Scientist: The target is an Lrp/AsnC family transcriptional regulator from a Bacillota bacterium.

Target sequence: MGLRAYFLLKVKSETGRDDLRNGVLELEEIPDVDYVEPVAGAFDLVVMTETPSSLEEITAKIAGLPWVDNFTTLRVVDLFDRQTPYPGEGA

Starting antibody Fv, each chain numbered sequentially: VH: DVQLQESGPSLVKPSQTLSLTCSVTGDSVTSDLWSWIRKFPGNRLEYMGYVNRTGKTHYNPSLKSRISITRDTSKNQYYLDLNSVTTEDTATYYCANGDLEYWGQGTLVTVSA VL: DIVLTQSPATLSVTPGNSVSLSCRASQSVSTYLHWYQQKSHESPRLLIKAASTLESGIPSRFSGSGSGTDFTLSINSVETEDFGMYFCQQSMSFPLTFGGGTKLEIK

The two are predicted to dock like this:
Amino acid sequence: MGLRAYFLLKVKSETGRDDLRNGVLELEEIPDVDYVEPVAGAFDLVVMTETPSSLEEITAKIAGLPWVDNFTTLRVVDLFDRQTPYPGEGA
Amino acid sequence: DVQLQESGPSLVKPSQTLSLTCSVTGDSVTSDLWSWIRKFPGNRLEYMGYVNRTGKTHYNPSLKSRISITRDTSKNQYYLDLNSVTTEDTATYYCANGDLEYWGQGTLVTVSA
Amino acid sequence: DIVLTQSPATLSVTPGNSVSLSCRASQSVSTYLHWYQQKSHESPRLLIKAASTLESGIPSRFSGSGSGTDFTLSINSVETEDFGMYFCQQSMSFPLTFGGGTKLEIK
């Protein structure tokens, strides 16, 4: 498995709706980003990432976005050794 | 147990497209990142790129847009296309998972007229 | 790209003796440095991950150490099955890169 992490982003308070949409599209263009979910509550965006390398590069990319105020990083840990069934298993 | 197996032609002519298949068993192609690596004569290894869980790709810049990695989730396979090959693309090609723990056996592809 | 330089290129050893293989990175890779063994006509086999973590099923005579730019793979009491190529590989940054390898051969 590559490194999986969630970035919980707060956007700057002056960020308008159109700017937020453009920000989501910008995040989605980053190769390591699987998807971006706008949310309500303590954070504004949840960004799920997966990379064969360390989180340093993706962290630097997110930190460099001028519309991002701050973020918290949650690294996914493996508590179970589970195999995912695949389509056509046993064919 | 995760197993990977490369398949495709062993001989490709210059200027053609090199096309390889990796068949994955024991895990879903949607559950990991899947990589292509090649080993040149002289023991130099080059990481070529990967496809992630959602089908997004990231390629080594050294390949200058000649590379394409795709997948077919219904067949549990992923693919390498390398365009406009030259004799310098002669190498053993490996498929592997994202953290390079599981590797296929490798397939030698010779580019020759 | 992060360049990994392995030394020596070839290391001759009598079975039963111990050896150390060096890998130096052109910039810090923290502990994102991994070691592989590859024998003729085989795929690479992961030995050590994250500088020092022994992979499951790998004999305890293998160990890894280092962080940052300077890494060592040690083999205590080399066995005849250990001869072959050894590669380091970094996963600090994309693209992932490999060292040029050290050939371990019988003296």

Colleague: All structures and binding effects here come from model predictions, so none should be taken as an experimental result.

Scientist: What does light-chain M92L do?

Colleague: Predicted affinity holds steady. In this CDR-L3 position, both methionine and leucine lie against target E56, and the backbone hydrogen bond to target S54 survives the swap. The starting design remains the reference.

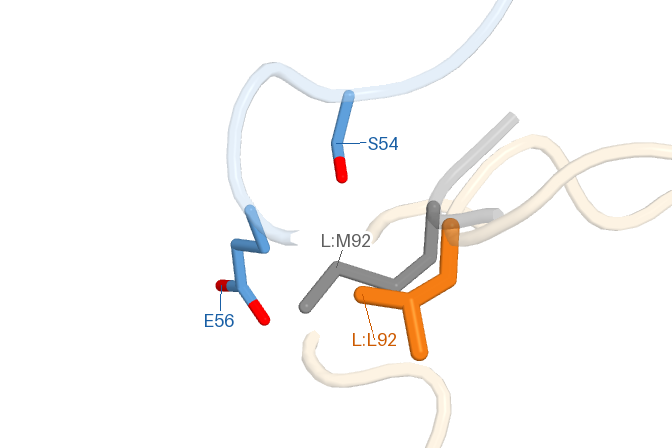
Light-chain M92L beside target S54 and E56, with the old side chain gray, the new one orange and target residues blue. In every panel, a dashed line is a polar contact in that particular model; the discussion ignores those that don't recur across predictions.

Scientist: And next door, light-chain S93T?

Colleague: Computed binding is about the same. Threonine rests against target E57 as serine does, and its extra methyl group finds no new partner.

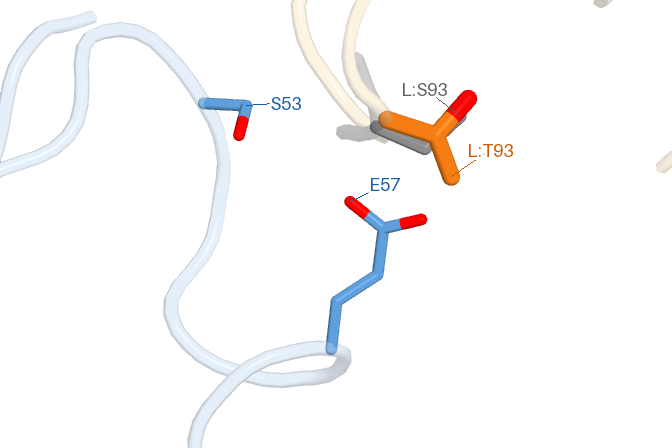
Light-chain S93T with target S53 and E57.

Scientist: What about reversing a charge in CDR-H3, with heavy-chain D99R?

Colleague: The variant is predicted to bind about equally well. Aspartate hydrogen-bonds to the backbone of target M1, whereas arginine only leans on that residue. That bond seems dispensable here.

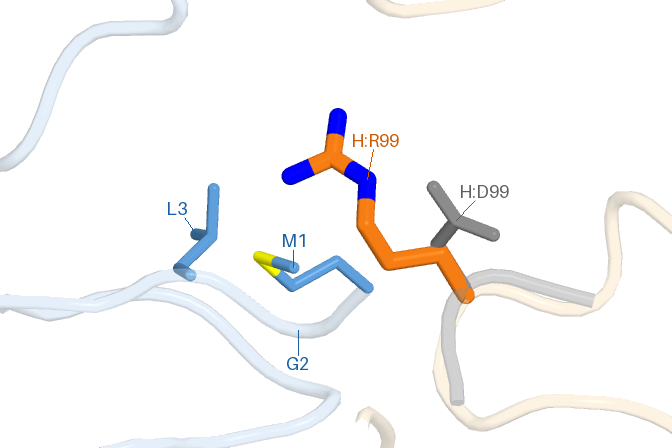
Heavy-chain D99R near target M1, G2 and L3, with the old binder overlaid on the new pose.

Scientist: How does heavy-chain D27F fare in CDR-H1?

Colleague: It leaves predicted affinity level. Aspartate just grazes target T84 and Y86. The phenylalanine settles against target Q83 and T84, but the fuller contact brings no evident benefit.

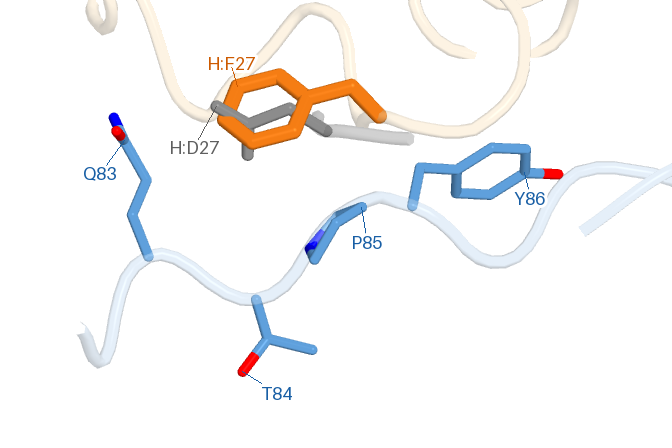
Heavy-chain D27F with target Q83, T84, P85 and Y86.

Scientist: And removing that side chain, with heavy-chain D27G?

Colleague: Computed binding hardly moves. Glycine has no lasting contact with the target, which suggests the aspartate's glancing touch contributes little.

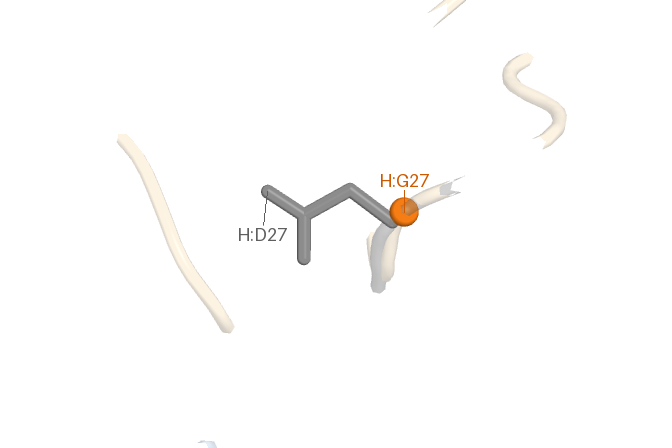
Heavy-chain D27G, with the old binder overlaid on the new pose and no target residue near enough to draw.

Scientist: What about a branched side chain, heavy-chain D27I?

Colleague: By the model, it is no more or less likely to bind. Isoleucine only brushes target Q83 and Y86. With acidic, aromatic, aliphatic and absent side chains all comparable, this position looks peripheral.

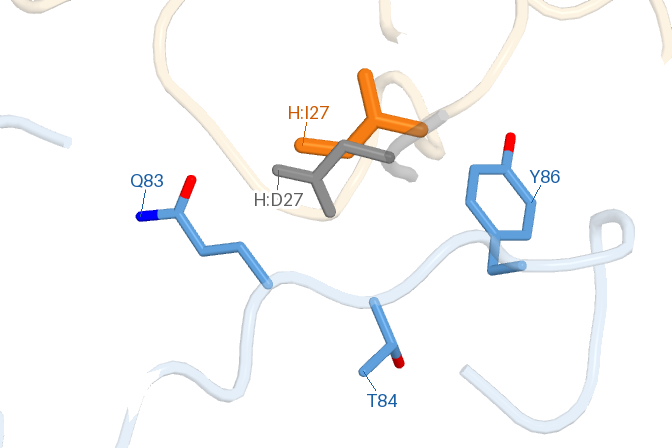
Heavy-chain D27I with target Q83, T84 and Y86.

Scientist: What happens with heavy-chain N97E in CDR-H3?

Colleague: Predicted binding stays where it is. Asparagine makes faint contact with target M1, and glutamate finds no steady partner on the target, so little is given up. The reference is still the starting design.

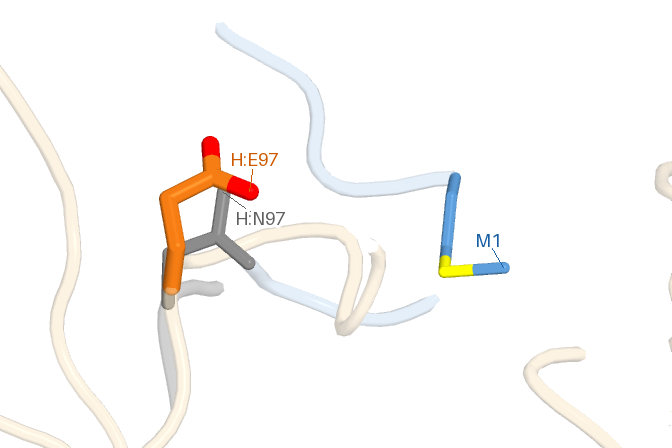
Heavy-chain N97E near target M1.

Scientist: How about heavy-chain N52K in CDR-H2?

Colleague: Predicted affinity rises. Asparagine hydrogen-bonds to target D34. Lysine forms a salt bridge with it, lies along target E50 and hydrogen-bonds to the backbone of target P31, D32 and E50. Its long, positively charged side chain seems well matched to this cluster of carbonyls and acidic groups, apparently outweighing the loss of heavy-chain Y50's hydrogen bond to target D32. This variant becomes the reference.

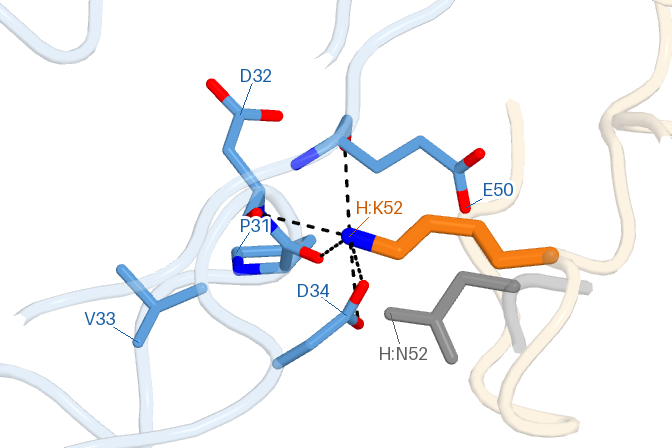
Heavy-chain N52K among target P31, D32, V33, D34 and E50.

Scientist: On that background, what does light-chain L96N do?

Colleague: Computed binding is essentially unchanged. This CDR-L3 leucine sits against target S53, while asparagine hydrogen-bonds to S53 and the backbone of target P52. Heavy-chain R53 and T54 also gain contact with target Y86. The new bonds may only repay the cost of taking a polar group out of water.

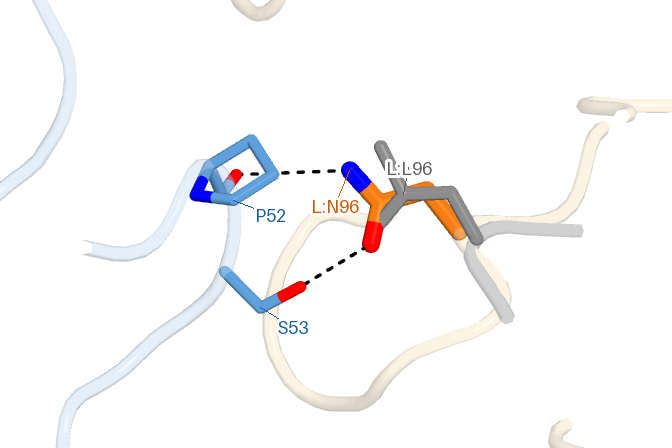
Light-chain L96N with target P52 and S53.

Scientist: And heavy-chain L33K in CDR-H1?

Colleague: Predicted affinity falls sharply. Leucine nestles against target E50 and P52. With lysine, the model cannot place the antibody reliably, so the new contacts are unknown. I infer that this spot needs nonpolar packing and tolerates a buried charge poorly, even beside a glutamate. Leucine stays.

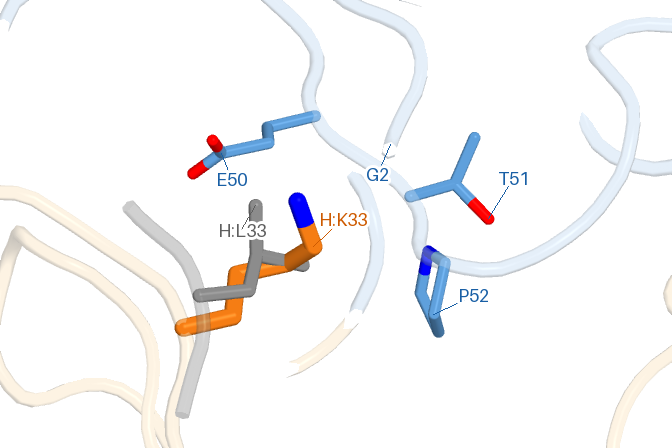
Heavy-chain L33K with target G2, E50, T51 and P52.

Scientist: What comes of heavy-chain G98R in CDR-H3?

Colleague: It is predicted to bind much like the reference. Glycine only skims target P52. Arginine contacts target G2 and P52, hydrogen-bonds to the G2 backbone and forms a salt bridge with target E50. However, heavy-chain D32 now sits close to E50 too, and repulsion between those acids may cancel the benefit.

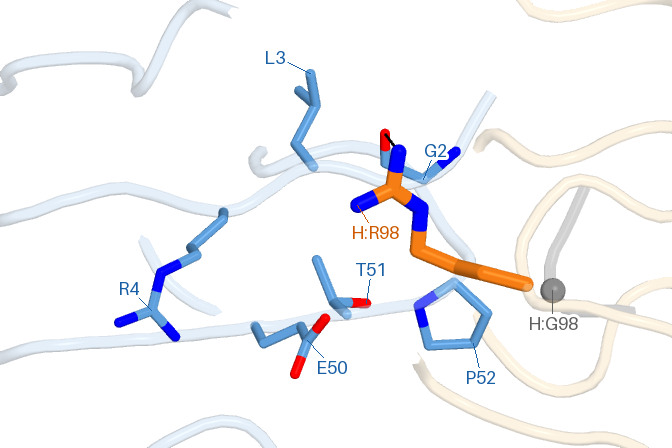
Heavy-chain G98R with target G2, L3, R4, E50, T51 and P52.

Scientist: Does light-chain S93T behave differently with heavy-chain K52 present?

Colleague: No, predicted affinity is flat here as well. Either small hydroxyl side chain lies against target E57, and serine is retained.

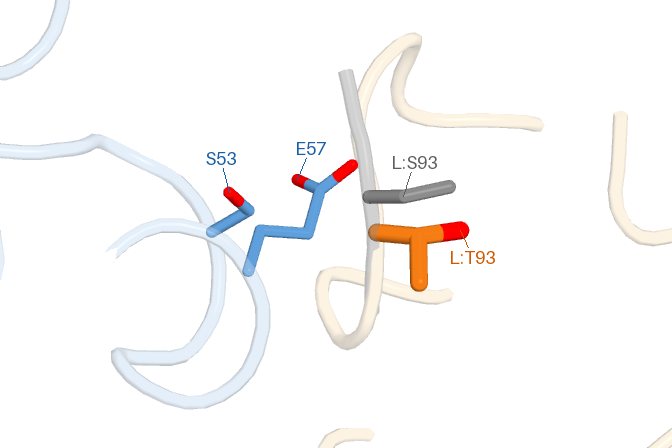
Light-chain S93T beside target S53 and E57.

Scientist: What about lengthening an acid, with heavy-chain D99E?

Colleague: There is no clear change in computed binding. Aspartate scarcely reaches target M1 in this reference, while glutamate makes fuller contact, and heavy-chain R53 and T54 pick up target Y86. The reference still carries only heavy-chain N52K.

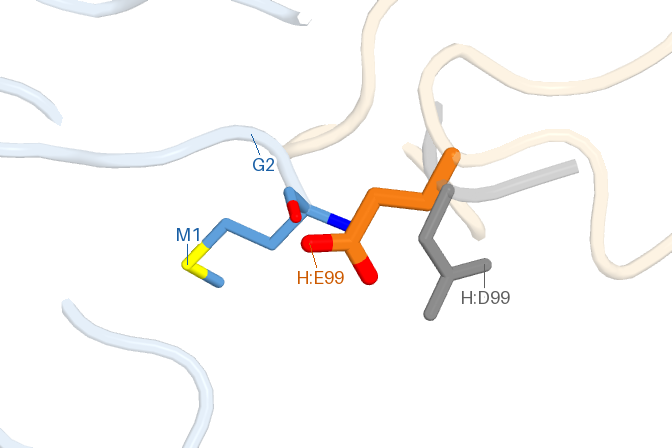
Heavy-chain D99E with target M1 and G2.

Scientist: What does heavy-chain T54M do in CDR-H2?

Colleague: It is predicted to boost binding. Threonine touches and hydrogen-bonds to target D34. Methionine gives up that bond but stretches across both D34 and target Y35, while heavy-chain D99 regains its hydrogen bond to the target M1 backbone. Flexible, nonpolar cover for this strand and its tyrosine plausibly matters more than the hydroxyl. The mutation joins heavy-chain N52K in the reference.

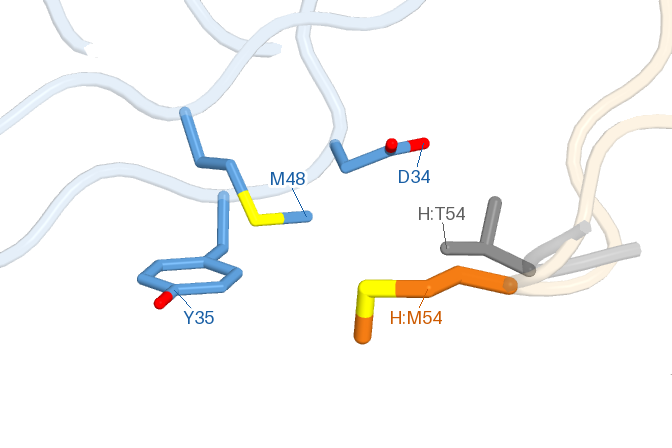
Heavy-chain T54M with target D34, Y35 and M48.

Scientist: And light-chain S91K in CDR-L3?

Colleague: The model finds it about as likely to bind. Both residues hydrogen-bond to target S54 backbone to backbone, which needs no particular side chain. Light-chain M92 loses its own such bond to S54, at no apparent cost. Serine stays.

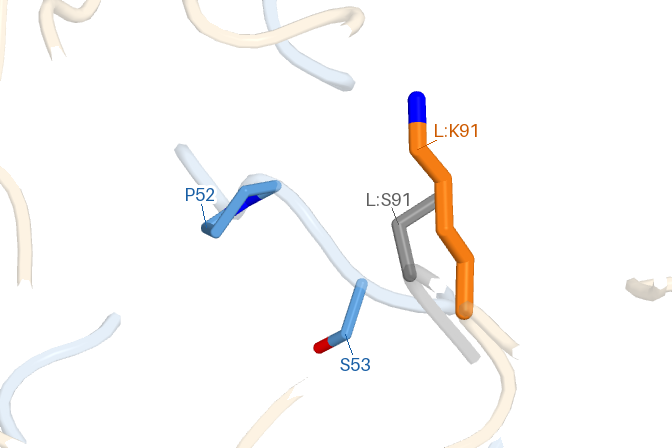
Light-chain S91K near target P52 and S53.

Scientist: What if heavy-chain K52N restores the original asparagine?

Colleague: Computed binding goes down steeply. Asparagine hydrogen-bonds to target D34, but the salt bridge and the bonds to the backbone of target P31, D32 and E50 disappear. Heavy-chain Y50 recovers its bond to target D32, and heavy-chain K56 touches target V33, without making up the loss. Lysine is favored with either threonine or methionine at heavy-chain position 54, and it stays.

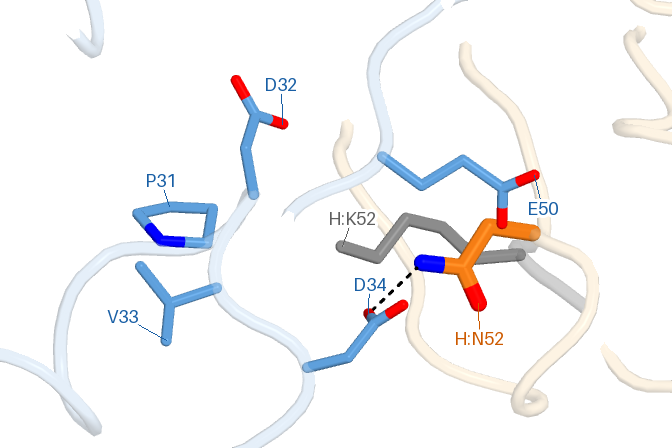
Heavy-chain K52N among target P31, D32, V33, D34 and E50.

Scientist: How does the nearby heavy-chain K56M fare?

Colleague: That variant is predicted to bind worse. Lysine lies against target P31 and hydrogen-bonds to the backbone of target E28, I30 and V33, where a helix gives way to a loop. Methionine has similar reach but cannot donate those bonds. It only brushes target D34, and the antibody sits differently, suggesting that the lysine's amino group helps anchor it. The reference keeps lysine.

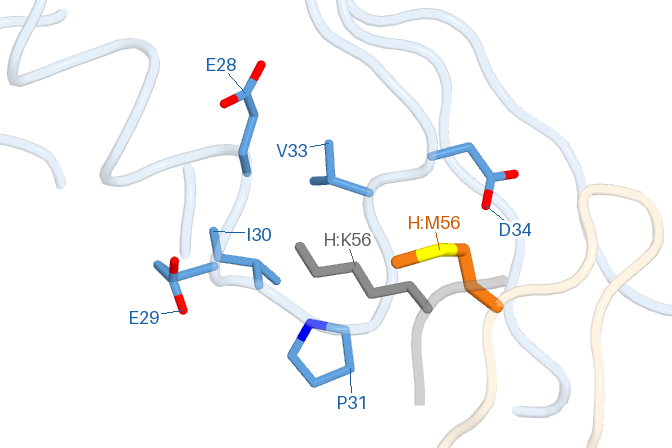
Heavy-chain K56M with target E28, E29, I30, P31, V33 and D34.

Scientist: What about light-chain F94W in CDR-L3?

Colleague: Computed binding goes up. Both aromatic residues hydrogen-bond to target E57 through their backbone, so the local contacts do not explain the gain. Elsewhere, heavy-chain D99 adds a bond to the target G2 backbone. The larger ring might subtly adjust the fit, but that is a guess. This variant becomes the reference.

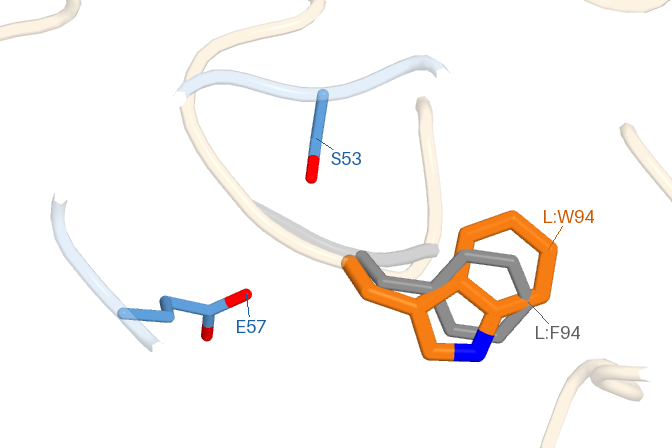
Light-chain F94W with target S53 and E57.

Scientist: Which design comes out best overall?

Colleague: The one combining heavy-chain N52K and T54M with light-chain F94W. It is predicted to bind far better than the start, with a confidently modelled interface.

Final sequences: VH: DVQLQESGPSLVKPSQTLSLTCSVTGDSVTSDLWSWIRKFPGNRLEYMGYVKRMGKTHYNPSLKSRISITRDTSKNQYYLDLNSVTTEDTATYYCANGDLEYWGQGTLVTVSA VL: DIVLTQSPATLSVTPGNSVSLSCRASQSVSTYLHWYQQKSHESPRLLIKAASTLESGIPSRFSGSGSGTDFTLSINSVETEDFGMYFCQQSMSWPLTFGGGTKLEIK

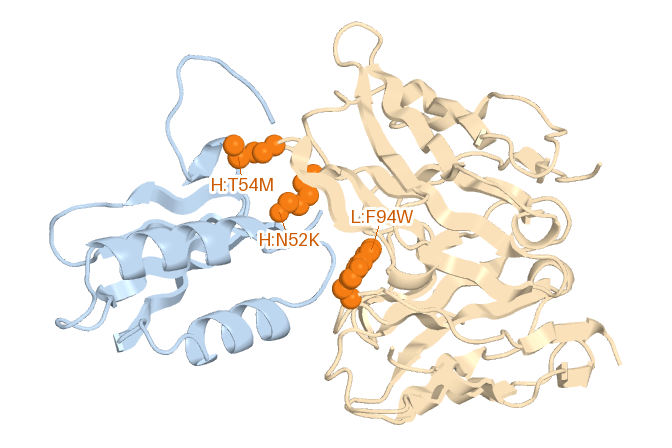
The whole final complex, with the target pale blue, the binder pale orange and side chains that differ from the start as orange spheres.

Scientist: So what does this target want from a binder?

Colleague: The predictions favor long, positive hydrogen-bond donors facing the acidic, carbonyl-rich stretch from target E28 to D34, as heavy-chain K52 and K56 provide. Beside them, they favor nonpolar side chains: heavy-chain L33 against target E50 and P52, and heavy-chain M54 over target D34 and Y35. CDR-L3 holds target S54 and E57 largely through its backbone and accepts several substitutions, though tryptophan is preferred over phenylalanine at light-chain position 94.

The mutations tried at heavy-chain positions 27, 97, 98 and 99 make little predicted difference, even when they add contacts. The predictions argue against replacing either anchoring lysine with a shorter or nonpolar residue, and against putting lysine at heavy-chain position 33, where a nearby acid is not enough to make a positive charge welcome.